The target was the first OB fold domain-containing protein of the replication protein A 70 kDa DNA-binding subunit B/D type, from Ziziphus jujuba.

Target sequence: MVREVKLIKDIQAQQRGWTVKVVIIEKAMPRVSKSSPNKYQRLILADEEGNKIQATIYGGDIHIFRDTLIIGKNYYISNAWVKEIGAQYQIVQNNLQWTINGRTIVEEVTGDSEIIVPAVYNFVPFSRLHTYIDSLSHVDTT

Starting nanobody, numbered sequentially along the chain: DVQLQASGGGSVQAGGSLRLSCVASQNISSFKSMGWYRQVPGSQRERVALIIDRITKYAGSVEGRFTISRDNAKNSIYLQMNNLKPEDSAVYYCRAVSDTRYWGQGTQVTVSS

Folding the sequences together gives this model.
């Protein structure tokens, strides 16, 4: 059964099995935490209604998405990790954050096609252990 | 209460141009998203163009021919439609999103061969 495309506002914490069409609003340069050698990269995504969410890519996964998730382009995103965050960490009007990792499916929307297409099934090599994914402990964890 | 007033529709020959306007009753910088949609009778309303922050996006069928823009001082968004084709004939609606979705009334665009 083809999955329905949802809006950012319709995705709940820890929910799985969803697909959202987003545009990349911001993609920051990767940064290194003061308290650890782990890298992180912050993004801001929006759906077609302008609902926004912050997203973060950690560690080695930054390299996986280096050449995708380009500002101004549309993507179907599936299987990002969704968690609640405290108000002090919110950079948009949303109490949730997405973590984009090696299991996240990212497919560029091209032309006037708005279909969920064959590229949904595989975009990123998967054989990585992600021993440094501190997705639940943000680089500044207070 | 938000009101959107769309105007600028009309009849034009293929290859012609039209400019649609949509005036909002409140400051348009407060909207999360603004855009233009169109509908032919019996069909679903189709997205034509969007503005989200500084990003504009277009349906592939109109890319290169249509341009969405906004003027914050006039609380307006526009759709410049060039090189119009008969398949562009439809009722055009502006939409704005904030706490809820607001629709303007339609303006008819008719493109003859």

All structures and effects on binding were computed, not measured by experiment.

## Round 1

The Ser33Ile variant, in CDR1, was expected to bind far more weakly than the reference, initially the starting nanobody. Ser33 had rested against target Glu49, whereas the variant had no reliable pose. A branched, nonpolar side chain may have crowded this acidic loop.

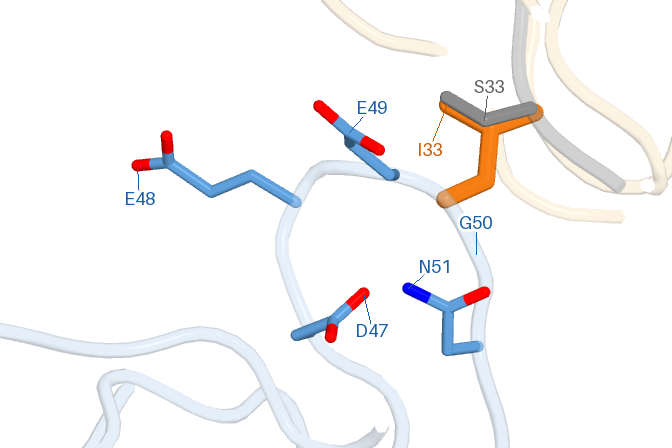
Ser33Ile overlaid on the earlier pose near target Glu48 and Glu49, with the old side chain gray, the new one orange and target residues blue. These views use one predicted model apiece and draw its polar contacts as dashes; the text goes by what most predictions agree on, which may be fewer bonds.

## Round 2

When Ser33Phe and the CDR2 swap Lys57Leu were introduced together, predicted affinity fell sharply. Ser33 had met target Glu49 and Lys57 had grazed target Asn74, but the variant could not be placed with confidence. Bulk at position 33 was again a plausible cause, although neither swap was isolated.

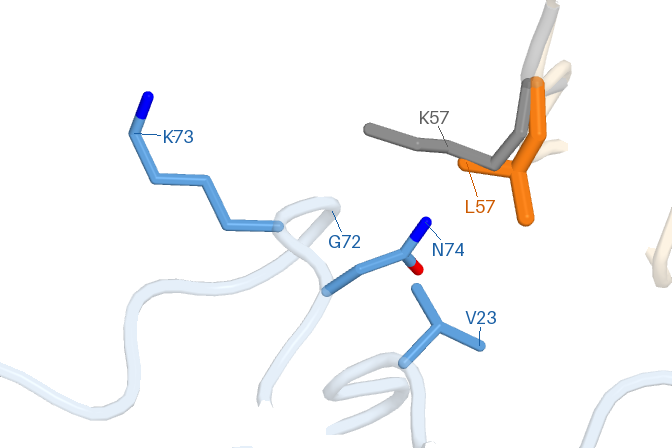
Lys57Leu overlaid on the earlier pose near target Val23 and Asn74.

## Round 3

The Ser33Arg variant's modelled affinity was far lower than the reference's. Arginine could in principle have paired with target Glu49, the serine's neighbor, yet no dependable pose emerged. Size therefore seemed to matter more here than complementary charge.

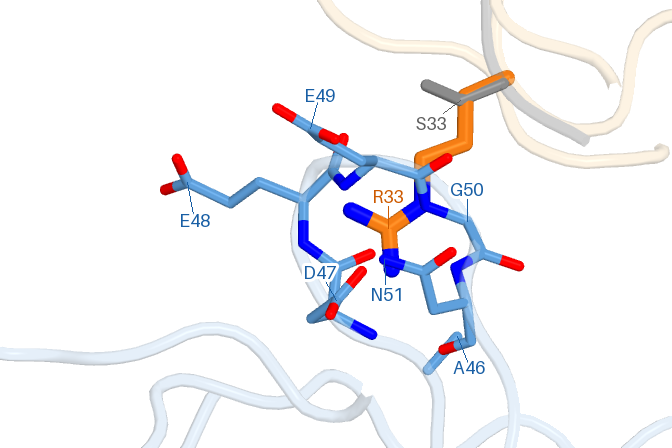
Ser33Arg overlaid on the earlier pose near target Glu48 and Glu49.

## Round 4

Judged against the reference, Lys32Leu in CDR1 greatly diminished predicted binding. Lys32 had lain against target Gly50 and hydrogen-bonded to target Asn51. Leucine's side chain cannot form that bond, which may explain why the variant's placement was uncertain.

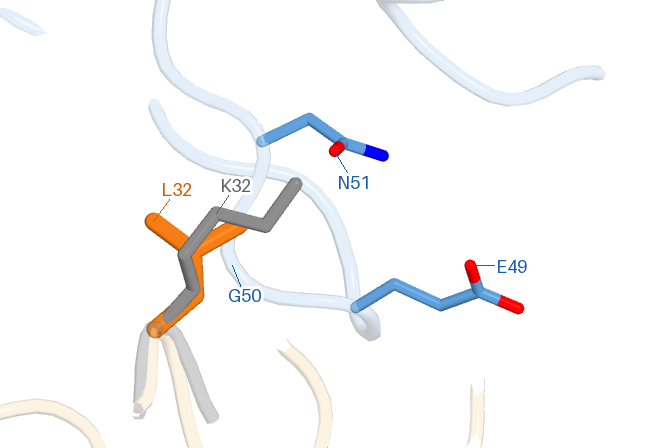
Lys32Leu overlaid on the earlier pose near target Gly50 and Asn51.

## Round 5

Ile52Tyr, in CDR2, was computed to be much weaker than the reference. Ile52 had packed against target Gly50, and the variant had no convincing binding mode. The larger aromatic ring probably fitted poorly so close to the target backbone.

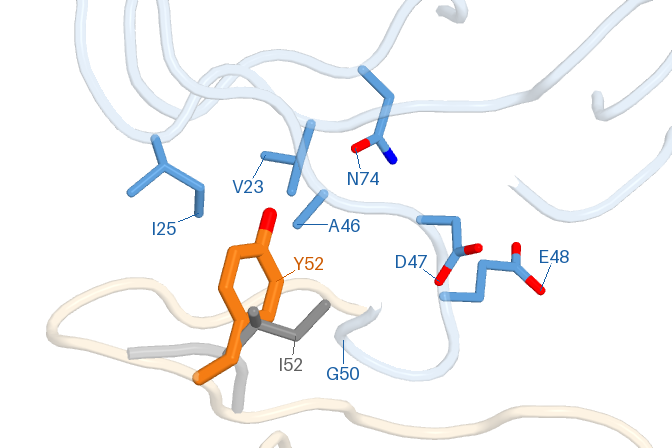
Ile52Tyr overlaid on the earlier pose near target Ile25, Ala46 and Gly50.

## Round 6

Lys32Asp was evaluated, and predicted affinity worsened greatly. The lysine's contacts with target Gly50 and Asn51 gave way to an unresolved pose. Repulsion from target Glu49 may have contributed, but neutral leucine had also fared badly, suggesting a need for lysine's reach and hydrogen-bond donor.

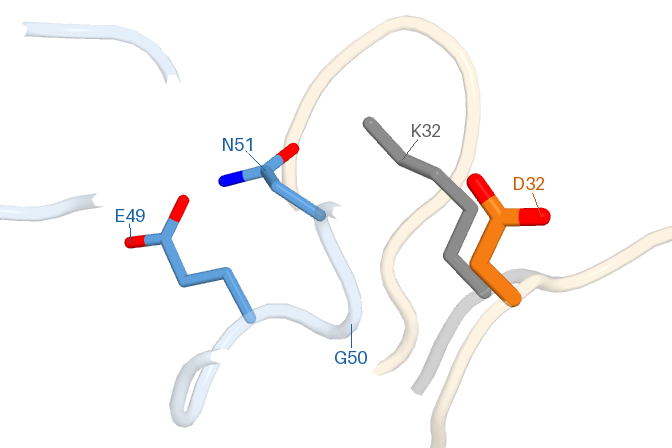
Lys32Asp overlaid on the earlier pose near target Glu49, Gly50 and Asn51.

## Round 7

For the Thr56Gly variant, in CDR2, binding was expected to be stronger than the reference's. Thr56 had made no consistent contact, and Gly56 only brushed target Ile115 and Val117. Nearby, however, binder Asp53 gained packing against target Ile25 and Lys52, as did binder Ile55 against target Val23. Glycine's flexibility may have let the loop settle closer. This variant became the reference.

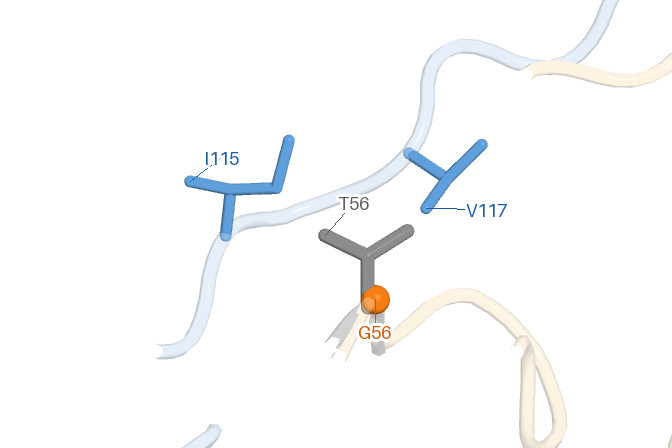
Thr56Gly near target Ile115 and Val117, with the old binder overlaid on the new pose.

## Round 8

With Ser29Asp in CDR1 and Lys57Ser added, predicted affinity rose. Position 29 had no stable contact before or after. In the reference, Lys57 had formed salt bridges with target Glu48 and Asp112 and a hydrogen bond with Asn74, but lay near the like-charged target Lys21. Ser57 instead packed against target Val23.

The pose shifted: binder Ile52 left target Glu48 and gained Ile25, Ser33 hydrogen-bonded to the target's Glu48 backbone, and Asp53 lost its recent packing. Closer nonpolar contact and relief of the lysine repulsion may have outweighed the lost salt bridges, though neither swap could be credited alone. Both were carried forward.

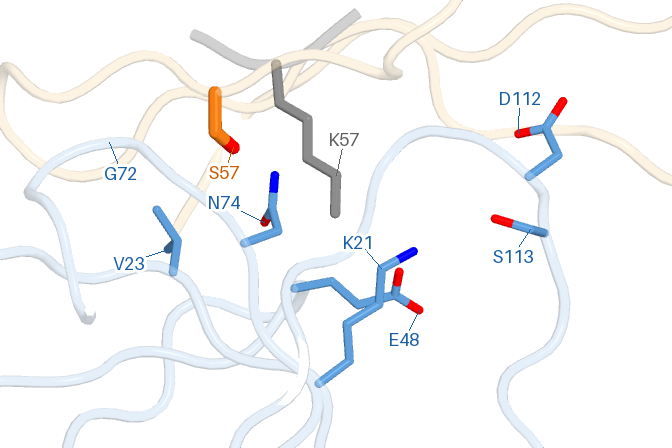
Lys57Ser near target Lys21, Val23, Glu48, Asn74 and Asp112.

## Round 9

The variant combining Asp53Ser and Ser57Phe, both in CDR2, had far lower modelled affinity than the reference. Asp53 had formed a salt bridge with target Lys52, and Ser57 had touched target Val23. No trustworthy pose remained, perhaps through the lost charge, crowding by phenylalanine, or both.

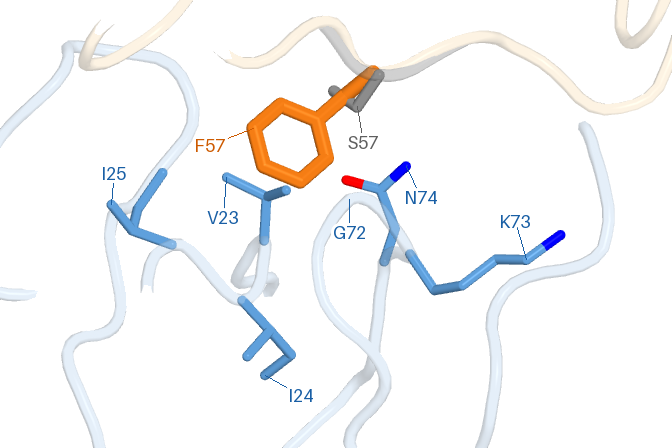
Ser57Phe overlaid on the earlier pose near target Val23 and Asn74.

## Round 10

Relative to the reference, Gly56Ser with Ser57Asp markedly reduced predicted binding. Gly56 had skimmed target Gly72, whereas Ser56 made no lasting contact. Asp57 exchanged packing on target Val23 for a hydrogen bond to Asn74. As the pose moved, binder Ile55 left target Ile71 and Ser33 lost its bond to the target backbone. The new polar contact apparently did not compensate.

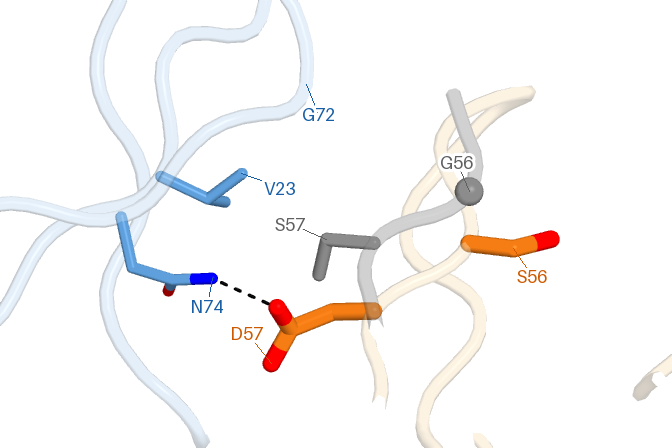
Gly56Ser and Ser57Asp near target Val23, Gly72 and Asn74.

## Round 11

Gly56Thr with Ser57Gly was computed to be far weaker than the reference. The variant had no secure pose in which to assess the former contacts with target Gly72 and Val23. Restoring threonine reversed the swap from round 7, so moving the glycine one position along seemed no substitute.

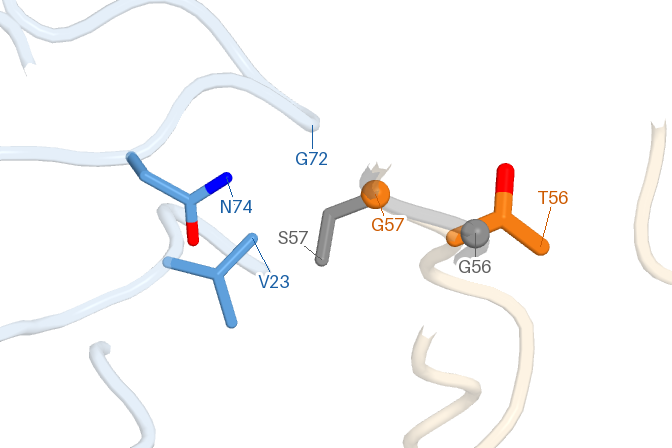
Gly56Thr and Ser57Gly overlaid on the earlier pose near target Val23 and Gly72.

## Round 12

Leu50Met, in CDR2, was evaluated, and predicted affinity was roughly maintained. Methionine, similarly sized and nonpolar, packed against target Glu48 as leucine had. Binder Ser33's backbone-directed hydrogen bond and Ile52's contact with target Ala46 disappeared at little apparent cost. The reference kept Leu50.

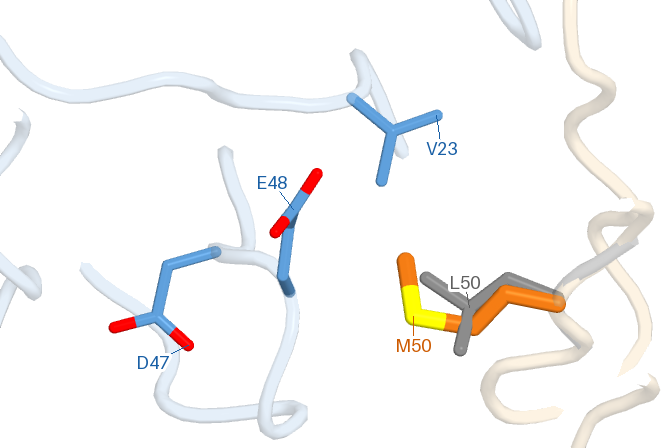
Leu50Met near target Asp47 and Glu48.

## Round 13

The variant with Ile52Leu and Ser57Thr was expected to bind more weakly than the reference. Ile52 had packed against target Ile25, Ala46 and Gly50; in a shifted pose, Leu52 met Val23 instead. Thr57 left Val23 and only grazed target Asn74, Ser113 and Glu114. Binder Arg47 gained a salt bridge to target Asp112, but Glu63 lost its own to target Lys73, and Ile55 left target Ile71. Even modest changes in shape seemed to unsettle this surface.

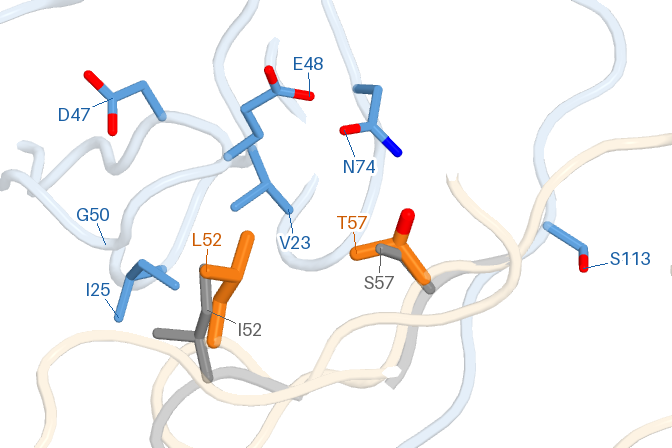
Ile52Leu and Ser57Thr near target Val23, Ile25 and Asn74, with the old binder overlaid on the new pose.

## Round 14

When Leu50Phe and Ile52Leu were combined, predicted affinity dropped steeply. Leu52 retained isoleucine's partners, but Phe50 lost leucine's contact with target Glu48. The binder shifted, separating Ser57 from target Val23 and Ile55 from target Ile71, despite new bonds to target Asp112 and Val117. The rigid ring may have fitted poorly, although Ile52Leu could also have contributed.

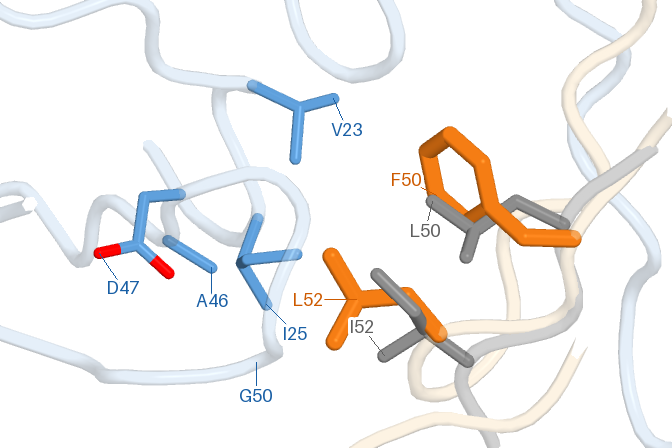
Leu50Phe and Ile52Leu near target Ile25, Ala46 and Gly50, with the old binder overlaid on the new pose.

## Round 15

The Ser33Ala variant's modelled affinity was higher than the reference's. Ser33 had hydrogen-bonded to the backbone of target Glu48, whereas Ala33 lightly touched Glu48, Glu49 and Gly50. Binder Arg95 also lost its bond to that backbone. The contacts did not explain the gain, though a preference for small residues fitted every swap at position 33. This variant became the reference.

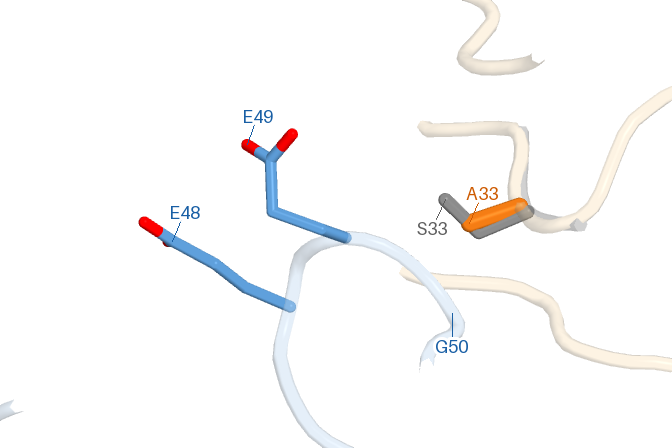
Ser33Ala near target Glu48, Glu49 and Gly50.

## Round 16

Against the reference, Asp53Asn greatly diminished predicted binding. Asp53 had paired with target Lys52, and the variant could not be positioned reliably. Asparagine keeps nearly the same shape without the charge, so the salt bridge appeared important, consistent with round 9.

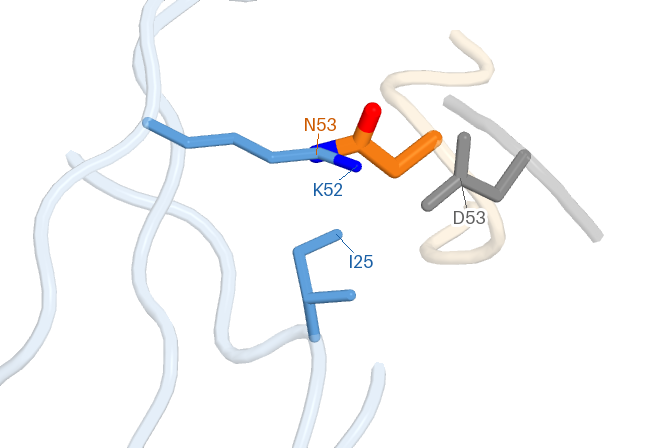
Asp53Asn overlaid on the earlier pose near target Ile25 and Lys52.

## Resulting design

The best design carried Ser29Asp, Ser33Ala, Thr56Gly and Lys57Ser. It was predicted to bind far better than the starting nanobody, with a confidently modelled interface.

Final sequence: DVQLQASGGGSVQAGGSLRLSCVASQNIDSFKAMGWYRQVPGSQRERVALIIDRIGSYAGSVEGRFTISRDNAKNSIYLQMNNLKPEDSAVYYCRAVSDTRYWGQGTQVTVSS

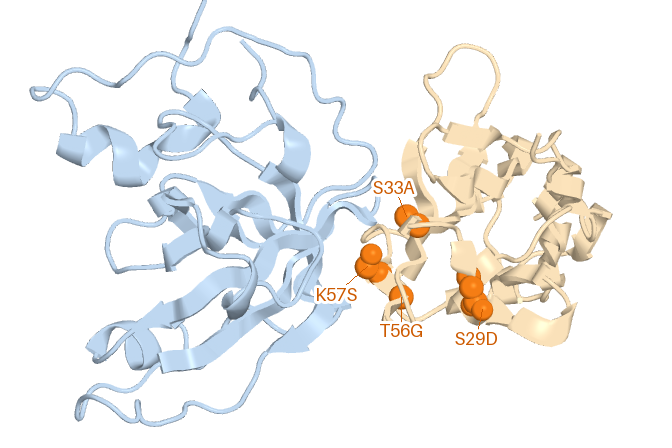
The final complex, with the target pale blue, the binder pale orange and side chains that differ from the start as orange spheres.

## What the predictions favored

Around the target's acidic Glu48–Glu49 loop, the predictions favored a very small residue at binder position 33, ideally alanine, and leucine or methionine at 50. Lys32 was preferred against target Gly50 and Asn51, and a negative charge at 53 against target Lys52. Binder Arg47, Arg95 and Arg101 formed salt bridges with the acidic loop, Glu63 paired with target Lys73, and Gly60 and Ser61 bonded to target Asp112, though none of these positions was varied.

On the nonpolar patch of target Val23, Ile25, Ala46 and Ile71, the best design used Ile52 and Ile55, followed by flexible Gly56 and compact Ser57, the last supported only by paired swaps. The predictions argued against bulk at 33, tyrosine at 52, replacing Lys32 with leucine or aspartate, neutralizing Asp53, and restoring a side chain at 56.